# Reshaping a minibinder against a DjlA domain protein

The surface this binder covers is mostly helical, with exposed tryptophans and leucines, a short loop, and charged side chains among them. It belongs to a bacterial co-chaperone DjlA N-terminal domain-containing protein, and the sequence shown may be just one domain.

Target: MLNHILDWARGDARPVADDTTLRRAVAALLMEAARVDDSLDEPESERIQTLLAWRFRLGPFEAAQLGAEAERASDGAVSWHALTHTIREHCDEPARIRIVEMLWDVILADGNIDDLEANLMRRVAALLFVSDADSGAARRRVLARNGATAAANGEPE

The binder has 82 residues in three helices, with helices 1 and 3 making most of the contact.

Starting design: SFEEVREMLLELMEEIEELFFKVMDGKYEGTLDREKSEKEVEKLKKKYAKIVKKIEDEGVEEDEEMINLKEQSKKYLNNILN

Predicted starting complex, target first:
């Protein structure tokens, strides 16, 4: 128990070894989604790290390292087709829908969506074999969560 | 003492981890009780504040591990419900 918590705090939380390729693909996909609006800011980076930590049961340091690797790797050499292929190989349908929901979480973080982001999400969902209905439901879940967070913080919606 | 503070931080980190996964699972499953979760976060924030005050009041010399535990605790507690 004590060693587990120390490992988590140091970023030594033991990941499932077979998930390294999947982790990198999901991290890269989230980073690419965040960069559609030009630059990645600190709140976006922290949101991606939180999602990675949750999805892969990573410690905060390990999640930050994975995010930093993905950010450096997204210099134009990353293929959307390759990333989504990797995810399809490692994930069943519920897991692919959850990844689409994570993408919506990143894109909708500030409440705005433009045509570029909408086109990206349509293409990515199709490449992940996630139906328009399931992607739309995932989007609505994110918007509902964002609305609840805004209300709790006293922010206008 | 150093050892007392270290144990308090490790216990806090375990509670934060448990709450983090509970909250995130609830968010994605649509079962999150936000009001209850806010109370749980506030309880842990109070524990964090007591630990920080104890470090300052007793002049505890922090090693790299303790600094990391403090920083990650604060980061997670401030962001877990966002």
């Amino acid at each position: 128990m004590l060693n587990h918590i120390l490992d988590w705090a140091r970023g030594d939380a033991r990941p499932v070894a077979d998930d390294t390729t999947l982790r990198r693909a999901v991290a890269a996909l989230l980073m690419e989604a965040a960069r559609v609006d030009d630059s990645l800011d600190e709140p976006e980076s922290e949101r991606i790290q939180t999602l990675l930590a949750w999805r892969f049961r990573l410690g905060p340091f390990e999640a930050a390292q994975l995010g930093a690797e993905a950010e450096r790797a997204s210099d134009g050499a990353v293929s959307w087709h390759a990333l989504t292929h990797t995810i399809r190989e490692h994930c069943d349908e519920p897991a692919r829908i959850r990844i689409v929901e994570m993408l919506w979480d990143v894109i909708l973080a500030d409440g705005n969506i433009d045509d570029l982001e909408a086109n990206l999400m349509r293409r990515v969902a199709a490449l992940l074999f996630v139906s328009d209905a399931d992607s739309g439901a995932a989007r609505r879940r994110v918007l509902a969560r964002n609305g609840a967070t805004a209300a709790a913080n006293g922010e206008p919606e | 003492s150093f050892e007392e503070v270290r144990e308090m931080l490790l216990e806090l980190m375990e509670e934060i981890e448990e709450l983090f996964f509970k909250v995130m699972d609830g968010k994605y499953e649509g079962t999150l009780d936000r009001e209850k979760s806010e109370k749980e976060v506030e309880k842990l924030k109070k524990k964090y504040a007591k630990i920080v005050k104890k470090i300052e009041d007793e002049g505890v010399e922090e090693d790299e591990e303790m600094i990391n535990l403090k920083e990650q605790s604060k980061k997670y507690l401030n962001n877990i419900l966002n």

All structures and effects on binding come from a computer model, and none is measured. Each trial mutates the baseline, the best design up to that point, and is compared with it. Mutated residues always belong to the binder.

## Trial 1: D25->Y

On helix 1, D25 hydrogen-bonds to target W54 and forms a salt bridge with target R57. What does tyrosine do here?

Prediction: Computed binding goes down, and the model cannot place the binder reliably. Losing the negative charge that pairs with arginine is a likely cause.

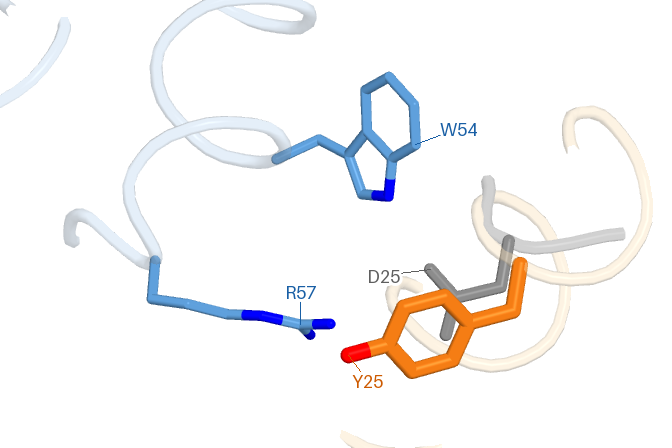
D25->Y is overlaid on the earlier pose, with the old side chain gray, the new one orange, and target W54 and R57 blue. Here and below, any dashes link polar atoms that lie close in one sampled model; the text counts only contacts that most of the models share.

## Trial 2: E17->D

E17, on helix 1, hydrogen-bonds to target H4 and rests against target W8. What follows from shortening it by one carbon?

Prediction: The variant ranks lower, with no dependable pose. Aspartate keeps the charge but may lack the reach, and it favors helices less.

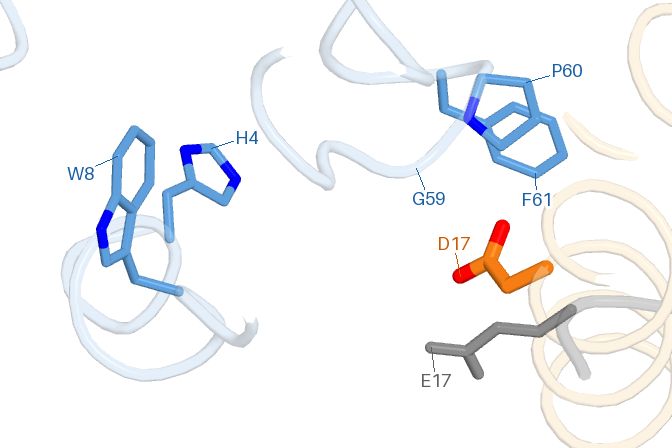
E17->D is shown with target H4, W8 and P60.

## Trial 3: D25->H and E38->K

D25 pairs with target W54 and R57, while E38 on helix 2 only grazes target A152. How do histidine and lysine compare with these acids?

Prediction: The design is predicted to bind more weakly, and its placement is uncertain. The lost salt bridge is again a suspect, though the two mutations cannot be separated.

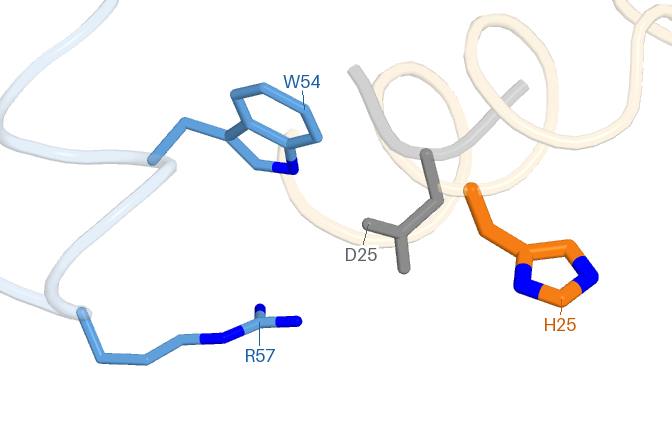
D25->H is overlaid on the earlier pose beside target W54 and R57.

## Trial 4: F20->P

F20 lies within helix 1, against target T50, A53 and W54. What if it becomes proline?

Prediction: This variant underperforms in silico and has no trustworthy pose. Proline lacks the backbone hydrogen that a helix needs, so it probably distorts helix 1.

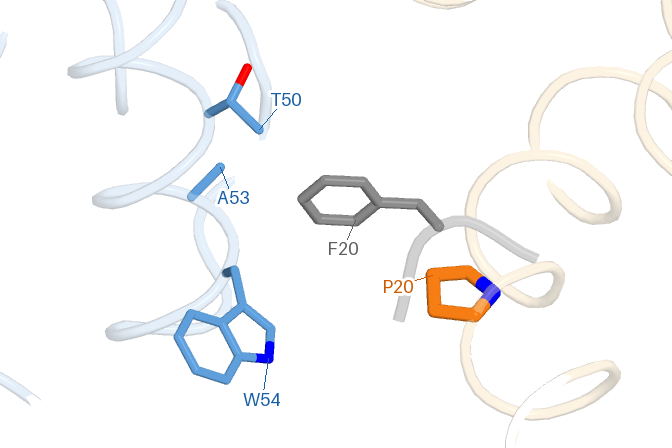
F20->P is overlaid on the earlier pose near target T50, A53 and W54.

## Trial 5: F21->Y and E65->D

F21 on helix 1 leans on target W54 and R57. E65 on helix 3 touches target L6 and forms a salt bridge with target R10. What comes of two conservative mutations?

Prediction: The pair is predicted to bind better and becomes the baseline. Both residues keep their contacts, and Y21 adds a hydrogen bond to target W8. That bond may help, but neither mutation is tested alone.

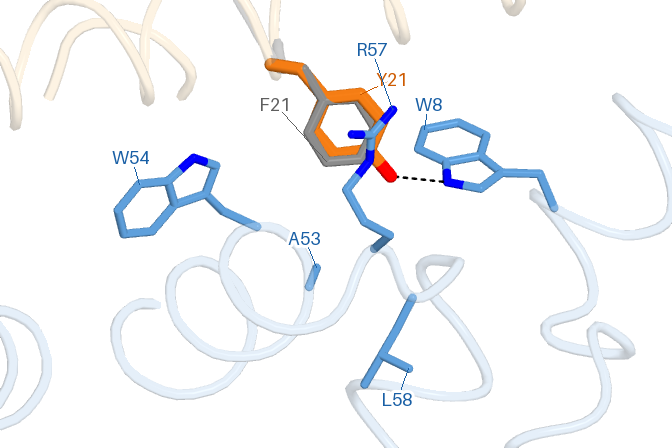
F21->Y appears among target W8, W54, R57 and L58.

## Trial 6: F20->V

F20 starts out with its ring against target T50, A53 and W54. How does the much smaller valine fare?

Prediction: Computed binding goes up, and V20 is carried forward. Valine only brushes target T50, but binder M13 and E17 now reach target P60, and binder L69 meets target F61. Removing the ring without breaking the helix may let the binder settle differently.

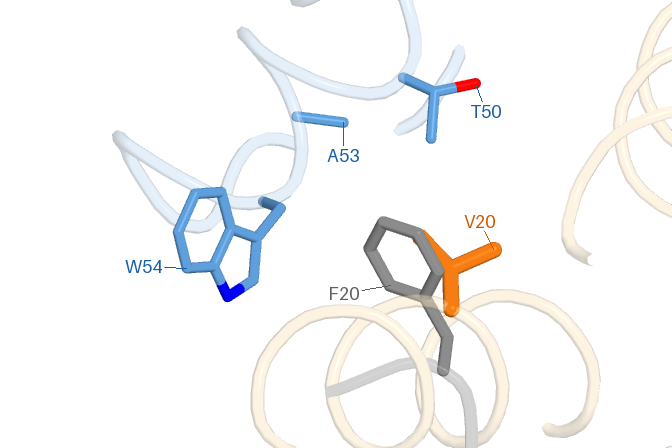
F20->V is shown beside target T50, A53 and W54.

## Trial 7: M24->Y and N68->M

M24 on helix 1 lies against target T50 and W54, and N68 on helix 3 touches target F61. What happens with tyrosine and methionine?

Prediction: The design ranks far lower, and no reliable pose emerges. A rigid ring may crowd position 24, although N68->M could also be responsible.

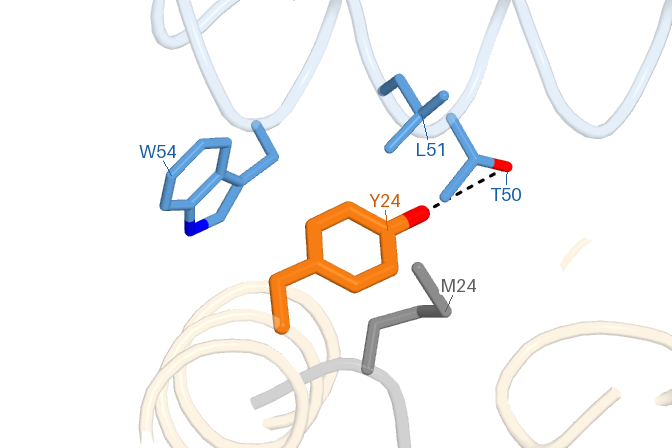
M24->Y appears with target T50, L51 and W54.

## Trial 8: M24->D and L69->N

M24 covers target T50 and W54, while L69 on helix 3 contacts target F61. What if both become polar?

Prediction: Computed binding drops sharply, leaving the pose unresolved. Burying polar groups against aromatic rings is costly, which could apply at either site.

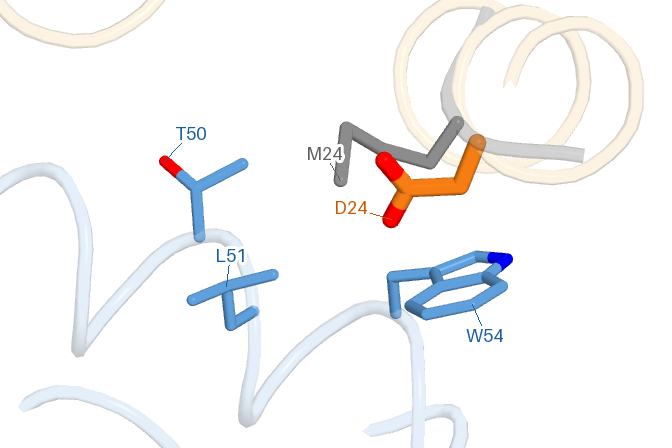
M24->D is overlaid on the earlier pose by target T50, L51 and W54.

## Trial 9: Y28->Q

Y28 on helix 1 nestles among target L51, W54, R98, E101, M102 and R145, and hydrogen-bonds to target D105. How does glutamine, also a hydrogen bonder, compare?

Prediction: The variant is predicted to bind far worse and cannot be placed with confidence. Glutamine probably fails to fill this pocket as a broad ring does.

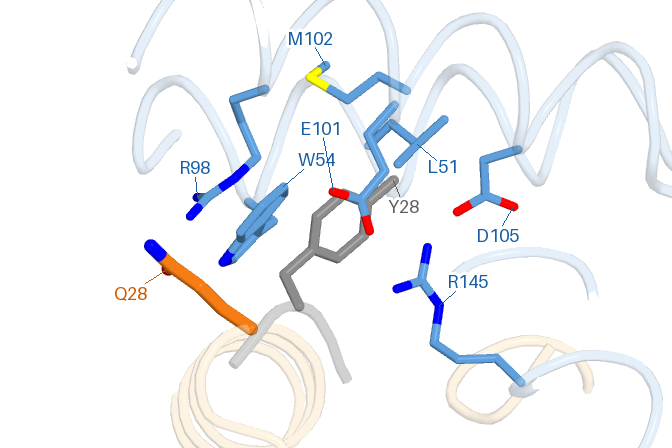
Y28->Q is overlaid on the earlier pose among target W54, M102, D105 and R145.

## Trial 10: Y21->F and Y76->Q

In this baseline, Y21 touches target W54 and R57 and hydrogen-bonds to the backbone of target L58. Y76 on helix 3 hydrogen-bonds to target Q49 and touches target T50 and P60. What does replacing both tyrosines do?

Prediction: The pair ranks far lower, with no credible pose. One site loses a hydroxyl and the other a ring, and either loss may matter.

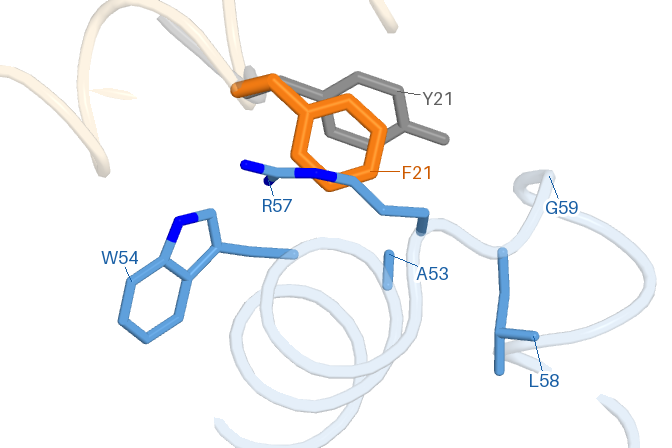
Y21->F is overlaid on the earlier pose near target W54, R57 and L58.

## Trial 11: E17->M

E17 now rests against target P60, with no hydrogen bond to the target. What changes with methionine?

Prediction: The design is predicted to bind much more tightly and becomes the baseline. M17 touches both target W8 and P60, and binder Y21 gains contact with target A53. A flexible, uncharged chain likely suits this nonpolar patch better than a carboxylate, which must shed water to sit there.

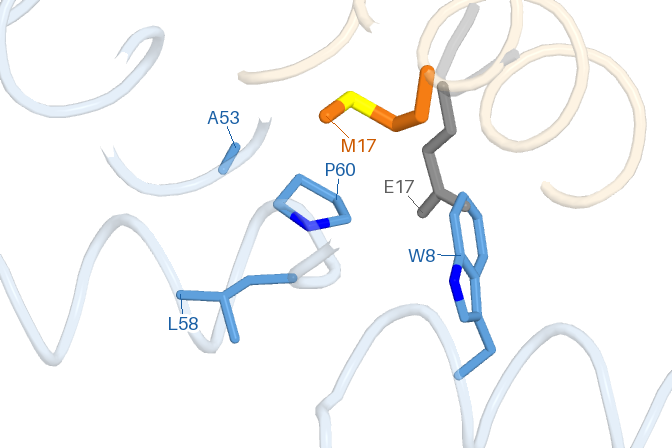
E17->M is shown with target W8 and P60, the old binder overlaid on the new pose.

## Trial 12: M13->Y and Y76->V

M13 on helix 1 touches target P60, and Y76 engages target Q49, T50 and P60. What if one site gains a ring while the other gives one up?

Prediction: Computed binding falls steeply. Y13 touches target W8 and P60, but V76 makes no lasting contact. Binder M17, Y21 and M24 lose target P60, A53 and T50, respectively. Removing Y76 is a plausible cause, shared with trial 10, but neither trial isolates it.

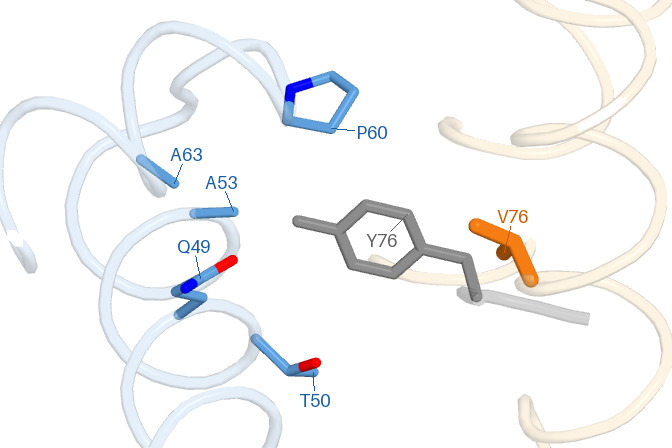
Y76->V appears with target Q49, T50 and P60.

## Trial 13: M17->F

M17 touches target W8 and P60. How does an aromatic side chain do in its place?

Prediction: It is predicted to bind worse. F17 contacts target A53, G59 and P60 but not W8. Binder K75 gains a salt bridge to target E46, while binder N68 loses target F61 and binder Q72 loses target Q49 and P60. The stiffer ring may disturb how helix 3 sits.

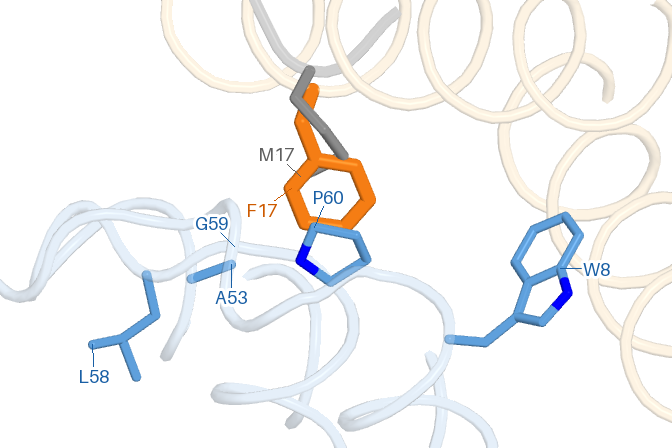
M17->F is shown among target W8, A53, G59 and P60.

## Trial 14: S1->G

S1, in the loop at the binder's tip, has no persistent target contact. Does glycine make a difference?

Prediction: Computed binding is essentially unchanged, and the baseline keeps serine. Glycine makes no steady contact either, as expected away from the interface.

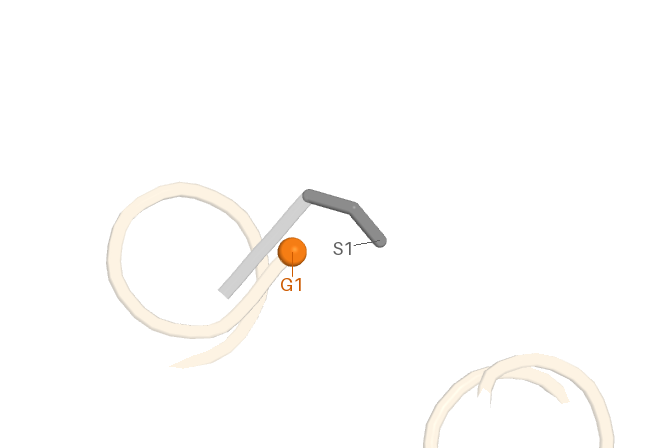
S1->G is shown with no target residue near enough to draw.

## Trial 15: E14->L and L69->W

E14 on helix 1 touches target W8, and L69 touches target F61. What do leucine and tryptophan bring?

Prediction: The pair underperforms badly in silico, and the binder shifts. L14 meets target P60, while W69 only skims target A64. Contacts form elsewhere, but binder K27 loses target R145 and binder Y28 loses target L51. Tryptophan's bulk may drive the move, though E14->L could contribute.

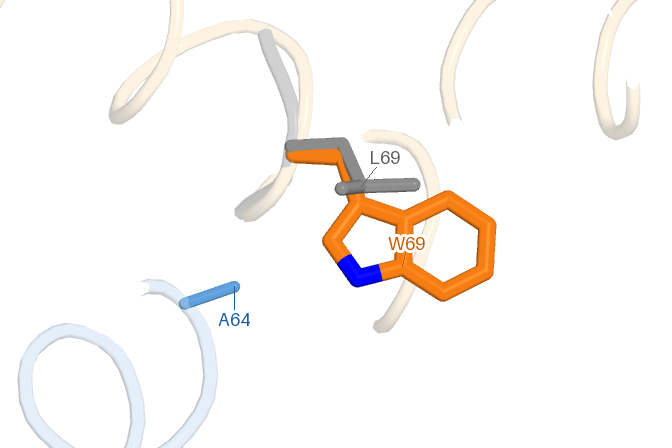
L69->W is shown near target A64, the old binder overlaid on the new pose.

## Trial 16: Y28->F

Y28 fills its pocket and offers its hydroxyl to target D105. What happens when only that hydroxyl goes?

Prediction: The variant ranks about the same, so Y28 stays. F28 loses the hydrogen bond but keeps the other pocket contacts. Taken with Y28->Q, this suggests that the ring does most of the work.

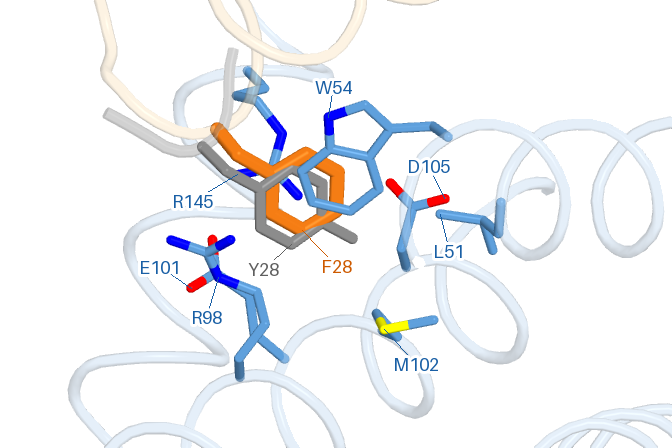
Y28->F appears among target L51, W54, M102, D105 and R145.

## Trial 17: Y21->R and L69->R

Y21 contacts target A53, W54, R57 and the L58 backbone, while L69 touches target F61. How do two arginines fare?

Prediction: The design is predicted to bind far more weakly, in an altered pose. R21 scarcely reaches target E46, and R69 sits near the like-charged target R55. The salt bridge from binder D25 to target R57 disappears. Charge repulsion and lost packing may both contribute.

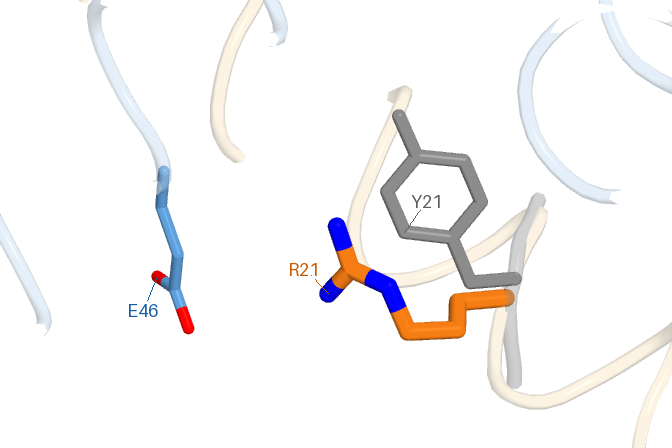
Y21->R is shown near target E46, the old binder overlaid on the new pose.

## Trial 18: M24->V

M24 spans target T50 and W54. What does a shorter, branched side chain do?

Prediction: Computed binding holds roughly level, and the baseline retains M24. V24 keeps only target W54, suggesting that its contact with target T50 is dispensable.

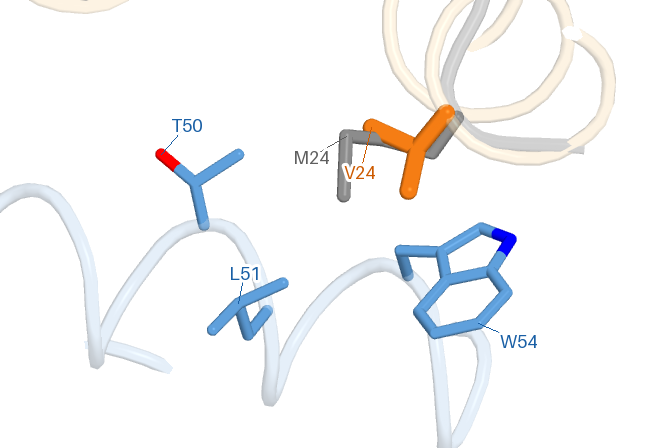
M24->V appears beside target T50, L51 and W54.

## Trial 19: Y21->F and M24->Q

Y21 hydrogen-bonds to the target's L58 backbone, M24 touches target T50, and both rest on target W54. What follows from phenylalanine and glutamine?

Prediction: The pair ranks far lower, and the binder moves. F21 keeps target W54 and R57 without the backbone bond, while Q24 touches target W54 and hydrogen-bonds to target R47. Binder M17 loses target P60, and binder K27 loses target R145. The missing hydroxyl or the new polar group could each favor this shift.

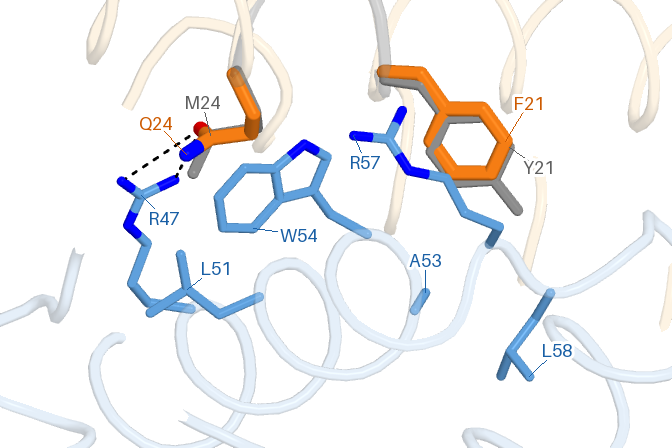
Y21->F and M24->Q are shown with target R47, W54, R57 and L58, the old binder overlaid on the new pose.

## What the target wants

The best design is that of trial 11, carrying E17->M, F20->V, F21->Y and E65->D. It is predicted to bind far better than the start, with a confidently modelled interface.

Final design: SFEEVREMLLELMEEIMELVYKVMDGKYEGTLDREKSEKEVEKLKKKYAKIVKKIEDEGVEEDEDMINLKEQSKKYLNNILN

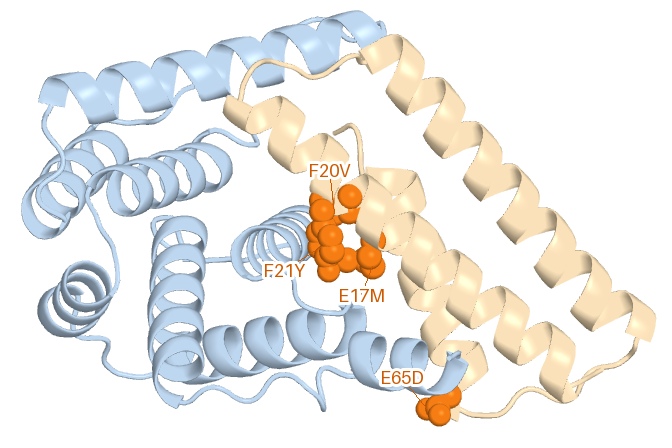
The final complex shows the target in pale blue and the binder in pale orange, with side chains that differ from the start as orange spheres.

The predictions favor a binder whose helix 1 gathers around target W54: an aromatic ring at 28, an acid at 25 facing target R57, and methionine or valine at 24. They also favor flexible, nonpolar methionine at binder position 17, against target W8 and P60, and valine over phenylalanine at 20.

Binder Y21, reaching the target's loop backbone, appears worth keeping, as do binder L69 against target F61 and binder Y76 against target Q49, T50 and P60. The evidence for these three comes only from paired mutations.

The predictions disfavor proline at binder position 20, aspartate or phenylalanine at 17, and losing the acid at 25 or the ring at 28. Less certainly, they warn against polar or bulky aromatic residues at 24 and 69.